# Mutating a minibinder against a LysM domain protein

The target is a LysM peptidoglycan-binding domain-containing protein from an Anaerolineae bacterium.

Target sequence: MQAKAEAAAQARDALGRGSQPVGTRGVLGGSERTHVVVAGDSLYKIAAHFYGNGNRWPEIFEANKDIIKNPRIIRPGQKLRIP

Starting binder sequence: SEEEEFRRLIKKIFNILMKLDEDDLSPEDKKEINKLVSKAIEIKEEKDLKKAKELKKEVDSFKERVEKKKEERANQ

The two are predicted to dock like this:
Amino acid sequence: MQAKAEAAAQARDALGRGSQPVGTRGVLGGSERTHVVVAGDSLYKIAAHFYGNGNRWPEIFEANKDIIKNPRIIRPGQKLRIP
Amino acid sequence: SEEEEFRRLIKKIFNILMKLDEDDLSPEDKKEINKLVSKAIEIKEEKDLKKAKELKKEVDSFKERVEKKKEERANQ
């Protein structure tokens, strides 16, 4: 099934632009993403963009409960963690 | 079981409320959906199945009104 291939794709490339001299500073690397809210965004749309599934919005909400109290109320300029 | 029914019901409520596009909502509908989401959050914490069933009826009615307004605009 197509959705399963998506997970495999990230295995590689470590890529790339890896002009990183440090290799890894002891962290997992690369999995910490953020998104700055713009006008017209919603958690549903942001989840659709990053995960391909808007119904995954609760993952974003739970990761940002320190700044989001109502999951439909987000403001341009907010920096959201995308887990 | 009642726990499974509650979980399914609260999930349906949020899926409806979070999928509705801001562009499809009048200013009055925006105020109402924010209230409905706040109620859903409270009910999720309380785990009150009776209140969840009542909220689902409100949410279904709200969704129907919003969709009807959207259809009316599309048919012009």

All structures here are computed, so every effect on binding is a prediction rather than a measurement.

## Variant 1: Ile41Phe

Ile41, in the binder's second helix, only grazes target Lys69, Asn70 and Pro71. What is Ile41Phe predicted to do to the strength of the complex?

Result: Nothing notable, so the starting binder remains the working design. The ring packs against target Phe61 and Pro71, but this brings no clear gain here.

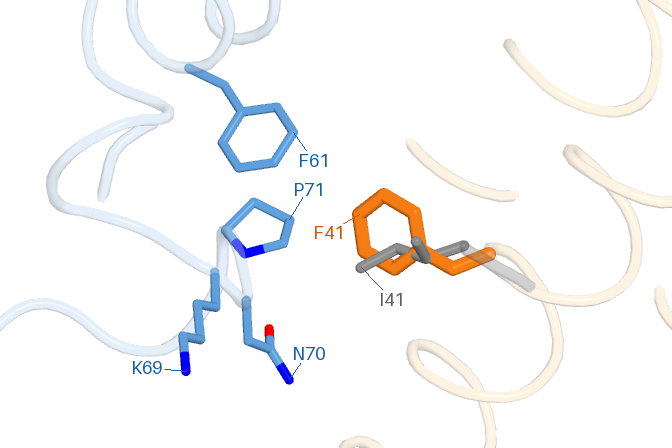
Ile41Phe beside target Phe61, Lys69, Asn70 and Pro71, with the old side chain gray, the new one orange and target residues blue. Throughout, dashed lines are the polar contacts of just the one model drawn; the text goes by what most predictions agree on, which may be fewer bonds.

## Variant 2: Met18Tyr

Met18, in the binder's first helix, rests against target Trp57, Pro71 and Arg72. Is Met18Tyr expected to impair binding?

Result: Yes, severely. No reliable bound arrangement emerges. A rigid, bulky ring probably cannot fit where flexible methionine does.

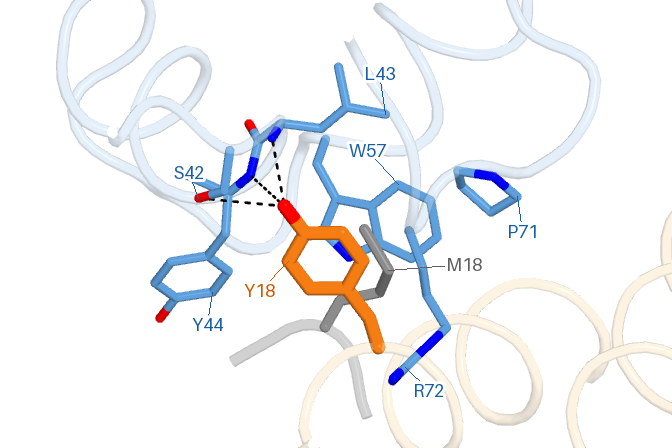
Met18Tyr near target Trp57, Pro71 and Arg72.

## Variant 3: Met18Arg + Lys19Met

Next to binder Met18, Lys19 lies against target Tyr44. State whether Met18Arg + Lys19Met is predicted to be favourable or unfavourable.

Result: Strongly unfavourable, with the binder's placement left uncertain. Putting a charge into methionine's largely nonpolar surroundings may be costly, though either mutation could contribute.

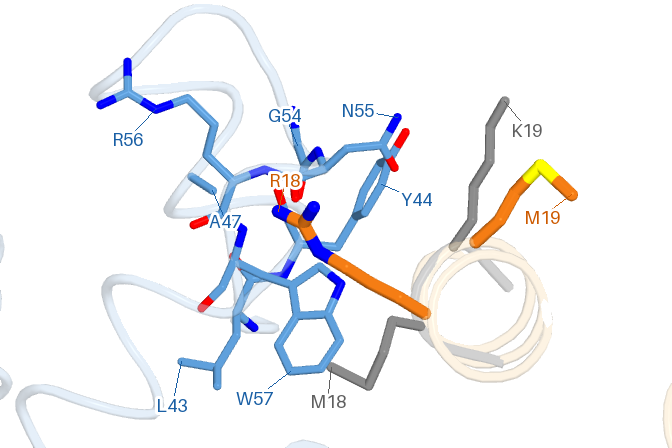
Met18Arg + Lys19Met overlaid on the earlier pose, near target Tyr44 and Trp57.

## Variant 4: Met18Asn + Glu22Lys

Binder Met18 contacts target Arg72, and Glu22, in the loop between the binder's helices, forms a salt bridge with it. Would Met18Asn + Glu22Lys strengthen the modelled grip?

Result: No, it weakens greatly, and no dependable complex appears. Asparagine is short and polar, and lysine may repel the arginine, so both are suspects.

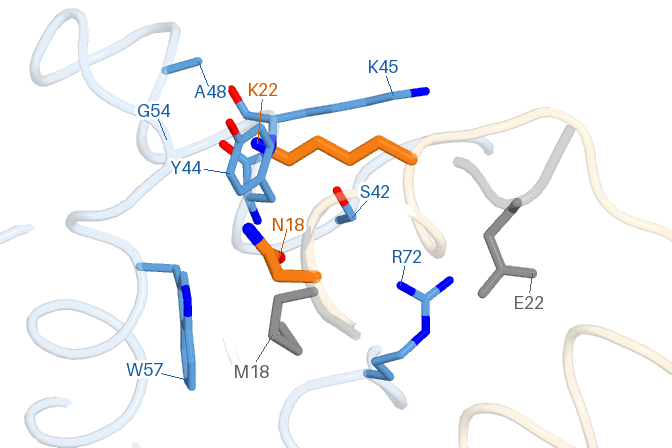
Met18Asn + Glu22Lys overlaid on the earlier pose, near target Trp57 and Arg72.

## Variant 5: Lys19Arg + Ile33Val

Binder Lys19 touches target Tyr44, while Ile33, in the second helix, leans on target Arg72. Would ordering Lys19Arg + Ile33Val be expected to give a better binder?

Result: No, an equivalent one, and it is not kept. Arg19 retains its packing and hydrogen-bonds to target Tyr44 and Asn55, while Val33 still meets Arg72. These conservative changes may each be tolerated, or may offset one another.

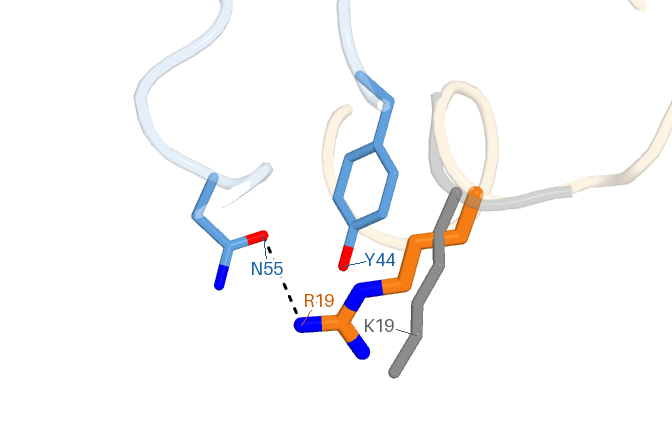
Lys19Arg beside target Tyr44 and Asn55.

## Variant 6: Asn15Leu + Met18Leu

Binder Asn15 brushes target Asn55 and Trp57, a helical turn from Met18. Will Asn15Leu + Met18Leu let the binder engage more strongly in the model?

Result: No, far less strongly, and its position is unresolved. Leucine is nonpolar but branched, so it may not reproduce methionine's fit. The effect of Leu15 cannot be separated.

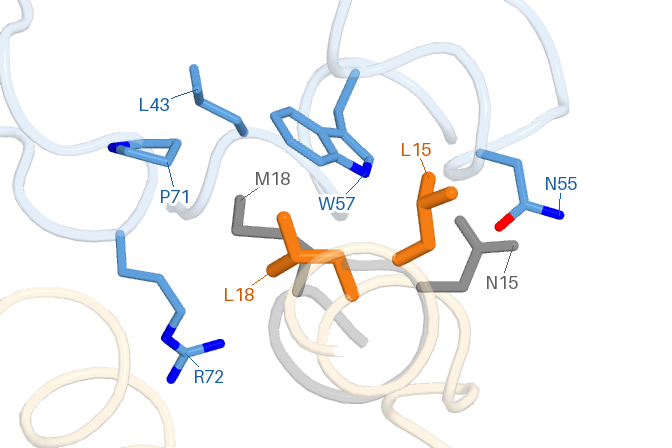
Asn15Leu + Met18Leu near target Asn55, Trp57, Pro71 and Arg72.

## Variant 7: Met18Leu + Ile41Val

Binder Met18 packs against target Pro71, which Ile41 only skims. What does Met18Leu + Ile41Val do to the predicted strength of the complex?

Result: It weakens it greatly, leaving no trustworthy structure. Leu18 is shared with the previous variant, making it the likelier cause.

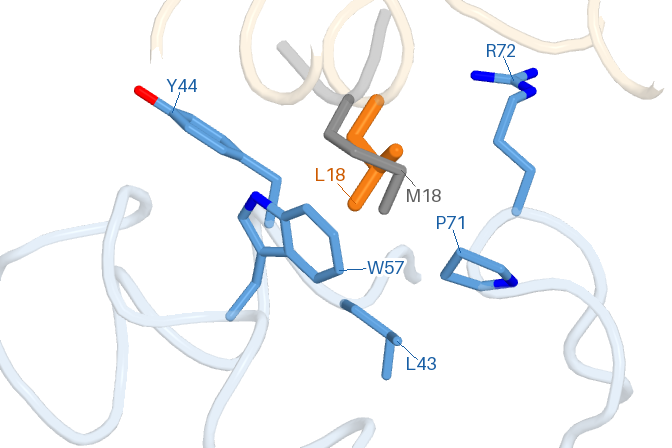
Met18Leu near target Trp57, Pro71 and Arg72.

## Variant 8: Met18Ala + Ile33Leu

Binder Met18 and Ile33 both touch target Arg72. Does Met18Ala + Ile33Leu impair computed binding?

Result: Yes, badly, and the binder finds no definite place. Alanine probably leaves methionine's space empty, although Leu33 may share the blame.

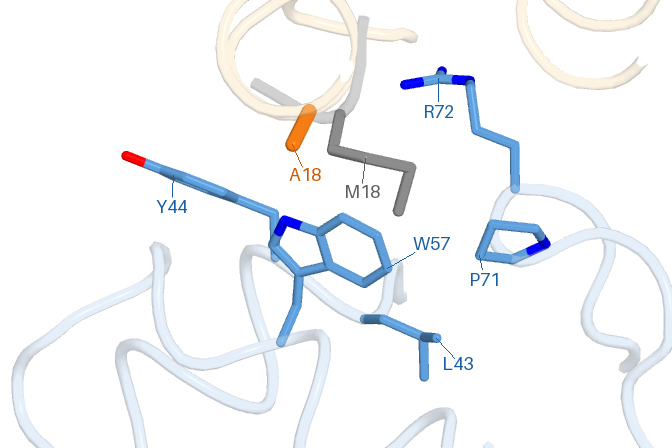
Met18Ala overlaid on the earlier pose, near target Trp57, Pro71 and Arg72.

## Variant 9: Phe14Leu + Ile41Phe

Phe14, in the binder's first helix, lies against target Trp57, while Ile41 hardly reaches the target. State whether Phe14Leu + Ile41Phe is favourable or unfavourable for predicted binding.

Result: Favourable, and this becomes the working design. Leu14 keeps the Trp57 contact, and Phe41 packs against target Phe61 and Pro71. Ile41Phe alone was neutral, so Leu14 matters, by itself or in combination. Perhaps the smaller residue lets the new ring settle better.

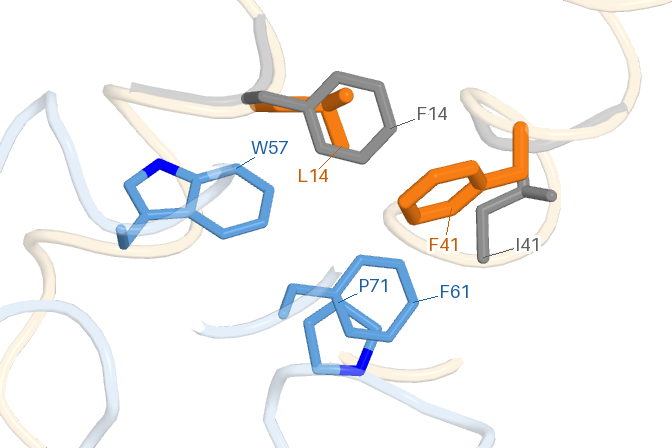
Phe14Leu + Ile41Phe near target Trp57, Phe61 and Pro71, with the old binder overlaid on the new pose.

## Variant 10: Leu20Lys

Leu20, in the binder's loop, hydrogen-bonds through the backbone to target Arg72. Would Leu20Lys be expected to strengthen the grip?

Result: No, it weakens it. The hydrogen bond survives, so the contacts do not explain the loss. A positive charge near the arginine may be unwelcome.

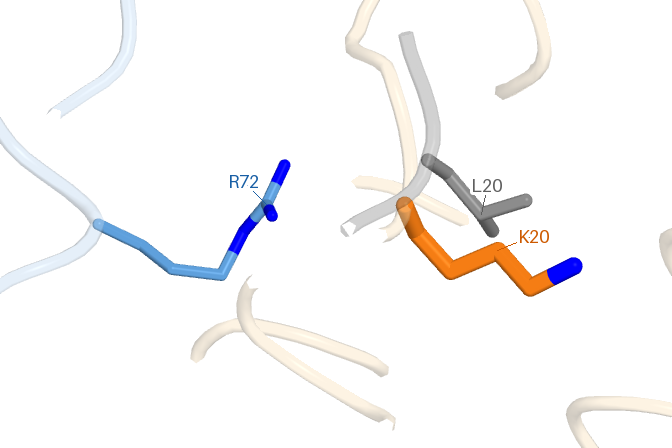
Leu20Lys beside target Arg72.

## Variant 11: Asn34Val

In the working design, Asn34 of the second helix only lightly touches target Asn70, Arg72 and Ile73. Would ordering Asn34Val give a better predicted binder?

Result: Yes, and it is carried forward. Val34 packs against Ile73 and makes a backbone hydrogen bond with Asn70. Binder Ser38 also gains a hydrogen bond to Asn70, and Met18 a backbone one to Arg72. A compact nonpolar group beside Ile73 may seat the helix more snugly.

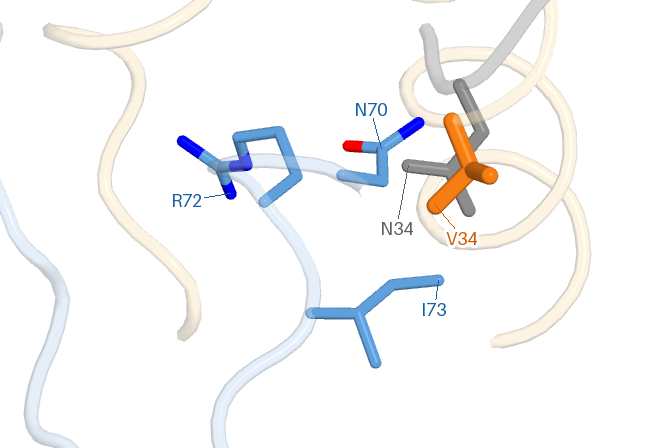
Asn34Val beside target Asn70, Arg72 and Ile73.

## Variant 12: Lys19Pro + Leu25Val

Binder Lys19 rests on target Tyr44, and Leu25, in the loop, grazes target Arg72. Will Lys19Pro + Leu25Val make the modelled binder engage more strongly?

Result: No, much less strongly. Pro19 still meets Tyr44, but Val25 has no lasting target contact, and binder Asn15 loses a hydrogen bond to target Trp57. Proline may distort the end of the helix, though neither mutation is tested alone.

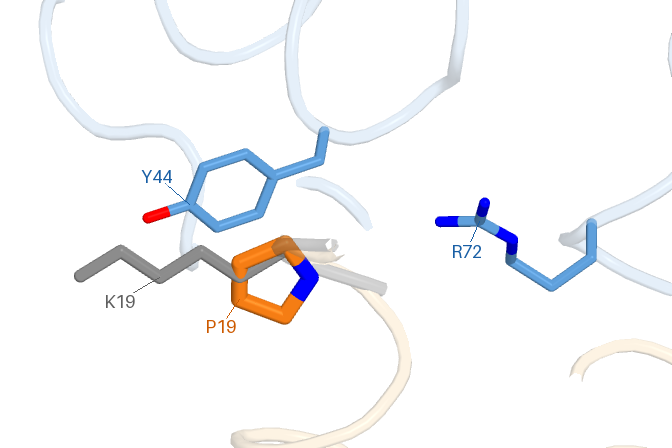
Lys19Pro with target Tyr44 and Arg72.

## Variant 13: Leu20Ile + Ser38Asp

Binder Leu20 has a backbone hydrogen bond with target Arg72, and Ser38, in the second helix, hydrogen-bonds to target Asn70. What is Leu20Ile + Ser38Asp predicted to do to the complex?

Result: It strengthens it, and both mutations enter the working design. The same bonds persist, so the contacts offer no explanation. Aspartate could be a better hydrogen-bond acceptor, or isoleucine could steady the loop, but neither can be credited separately.

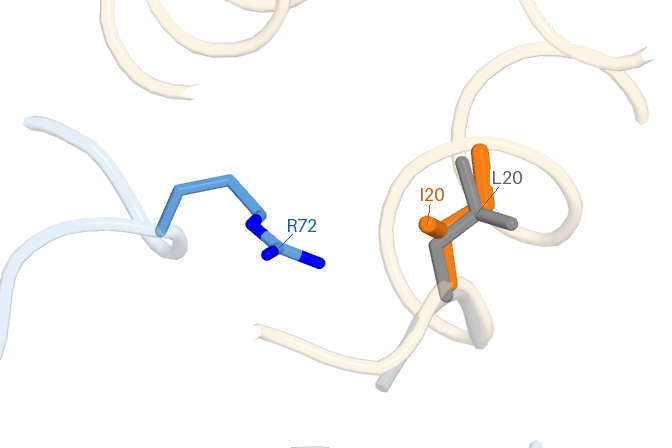
Leu20Ile beside target Arg72.

## Variant 14: Ile20Tyr

Binder Ile20 holds the backbone hydrogen bond to target Arg72. Is Ile20Tyr predicted to impair binding?

Result: Yes, despite that bond remaining and binder Val37 gaining contact with Arg72. Since lysine also does worse here, the loop may prefer a branched aliphatic side chain.

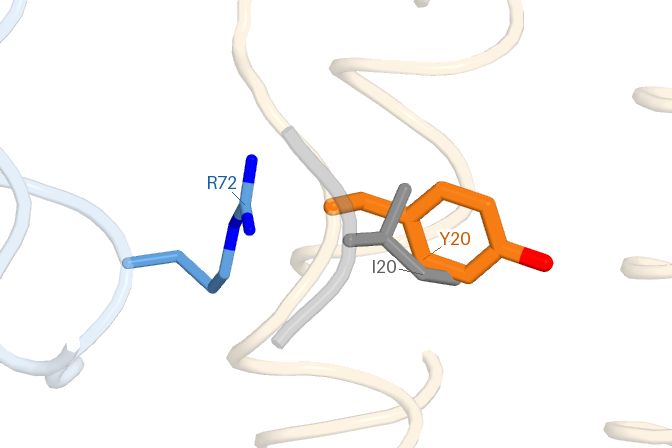
Ile20Tyr beside target Arg72.

## Variant 15: Leu17Lys + Met18Phe

Binder Leu17 makes a backbone hydrogen bond with target Arg72, adjacent to the Met18 packing site. State whether Leu17Lys + Met18Phe is expected to be favourable or unfavourable.

Result: Very unfavourable, with no convincing bound structure. Phenylalanine may fit as poorly as tyrosine, and lysine adds positive charge near Arg72.

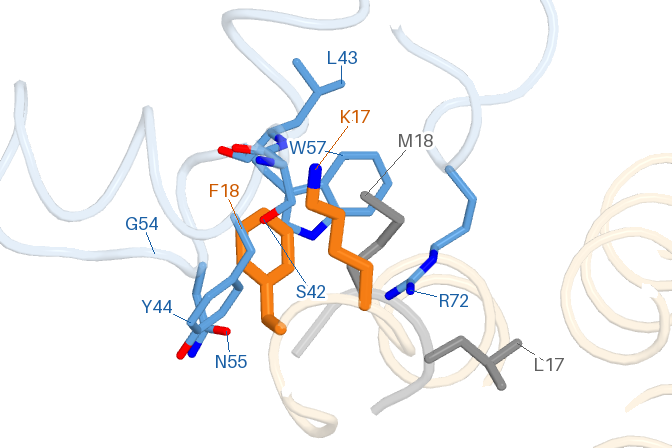
Leu17Lys + Met18Phe overlaid on the earlier pose, near target Trp57 and Arg72.

## Variant 16: Asp21Phe + Phe41Met

Asp21, in the binder's loop, forms a salt bridge with target Lys45, and Phe41 sits against target Phe61 and Pro71. Would Asp21Phe + Phe41Met strengthen the predicted grip?

Result: No, it weakens sharply, and the docking becomes uncertain. The variant removes both a charge partner and an aromatic ring, and either loss could matter.

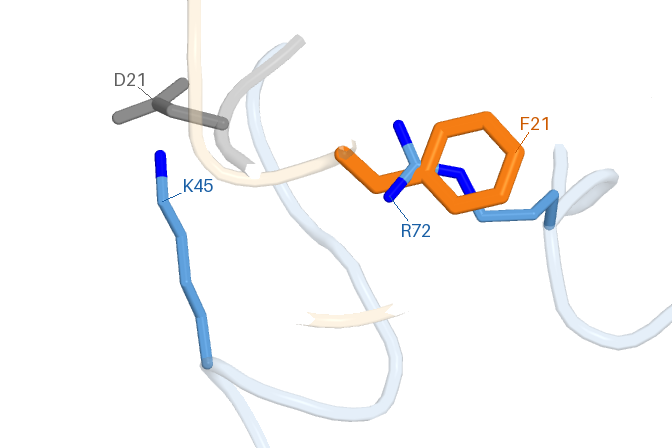
Asp21Phe overlaid on the earlier pose, near target Lys45 and Arg72.

## Variant 17: Ile33Glu

Binder Ile33 presses against target Arg72. Would ordering Ile33Glu be expected to give a better binder?

Result: No, a far worse one. Glu33 keeps the packing and adds a salt bridge to Arg72, but binder Leu17 loses its backbone hydrogen bond to that residue. Glutamate may draw the arginine out of position or disturb packing between the binder's helices.

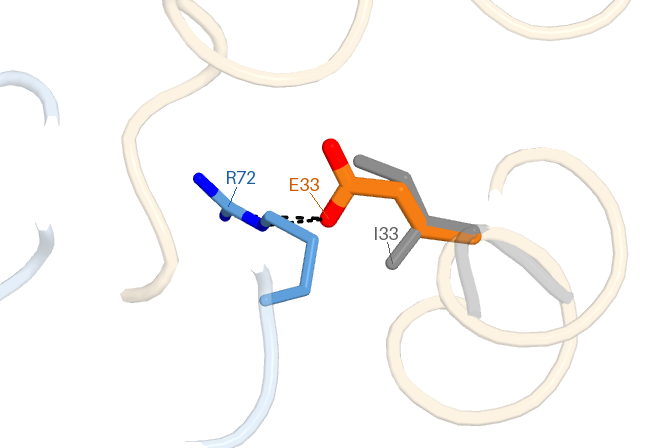
Ile33Glu beside target Arg72.

## Variant 18: Met18Tyr

Binder Met18 still packs against target Trp57, Pro71 and Arg72. Will Met18Tyr let the present working design engage more strongly in the model?

Result: No, far less strongly, again without a reliable complex. The changes elsewhere apparently have not made room for the ring.

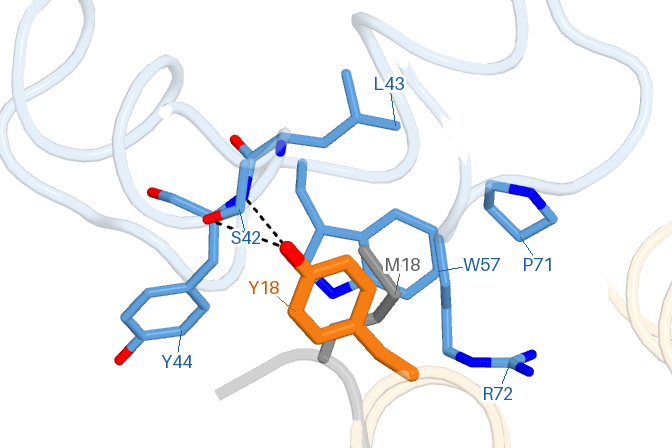
Met18Tyr near target Tyr44, Trp57, Pro71 and Arg72.

## What this target wants

The best design is variant 13, carrying Phe14Leu + Leu20Ile + Asn34Val + Ser38Asp + Ile41Phe. It is predicted to bind far better than the starting binder, with a confidently modelled interface.

Final binder sequence: SEEEEFRRLIKKILNILMKIDEDDLSPEDKKEIVKLVDKAFEIKEEKDLKKAKELKKEVDSFKERVEKKKEERANQ

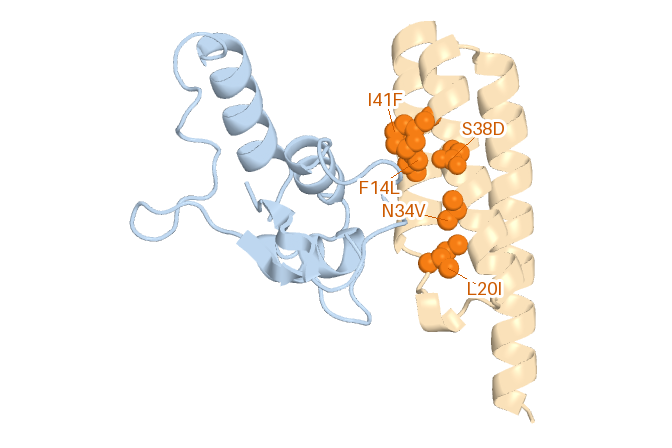
The final complex, with the target pale blue, the binder pale orange and side chains that differ from the start as orange spheres.

The predictions favour keeping binder Met18 against target Trp57, Pro71 and Arg72. Every variant replacing it does far worse, although only tyrosine is tested alone.

Around target Arg72, they favour backbone hydrogen bonds from binder positions 17 and 20, an aliphatic residue at 20, nonpolar packing at 33 and the Glu22 salt bridge. Nearby, binder Asp21 pairs with target Lys45, Lys19 rests on Tyr44 and Asn15 hydrogen-bonds to Trp57.

Elsewhere they favour nonpolar side chains: binder Leu14 against target Trp57 together with Phe41 against Phe61 and Pro71, and Val34 against Ile73. Binder Val37 covers target Asn70 and Pro71, while Asp38 supplies a hydrogen-bonding partner for Asn70.

The predictions argue against lysine or tyrosine at binder position 20 and glutamate at 33, and less directly against proline at 19 or losing the loop's acidic residues. An added salt bridge or hydrogen bond does not by itself make a better predicted binder.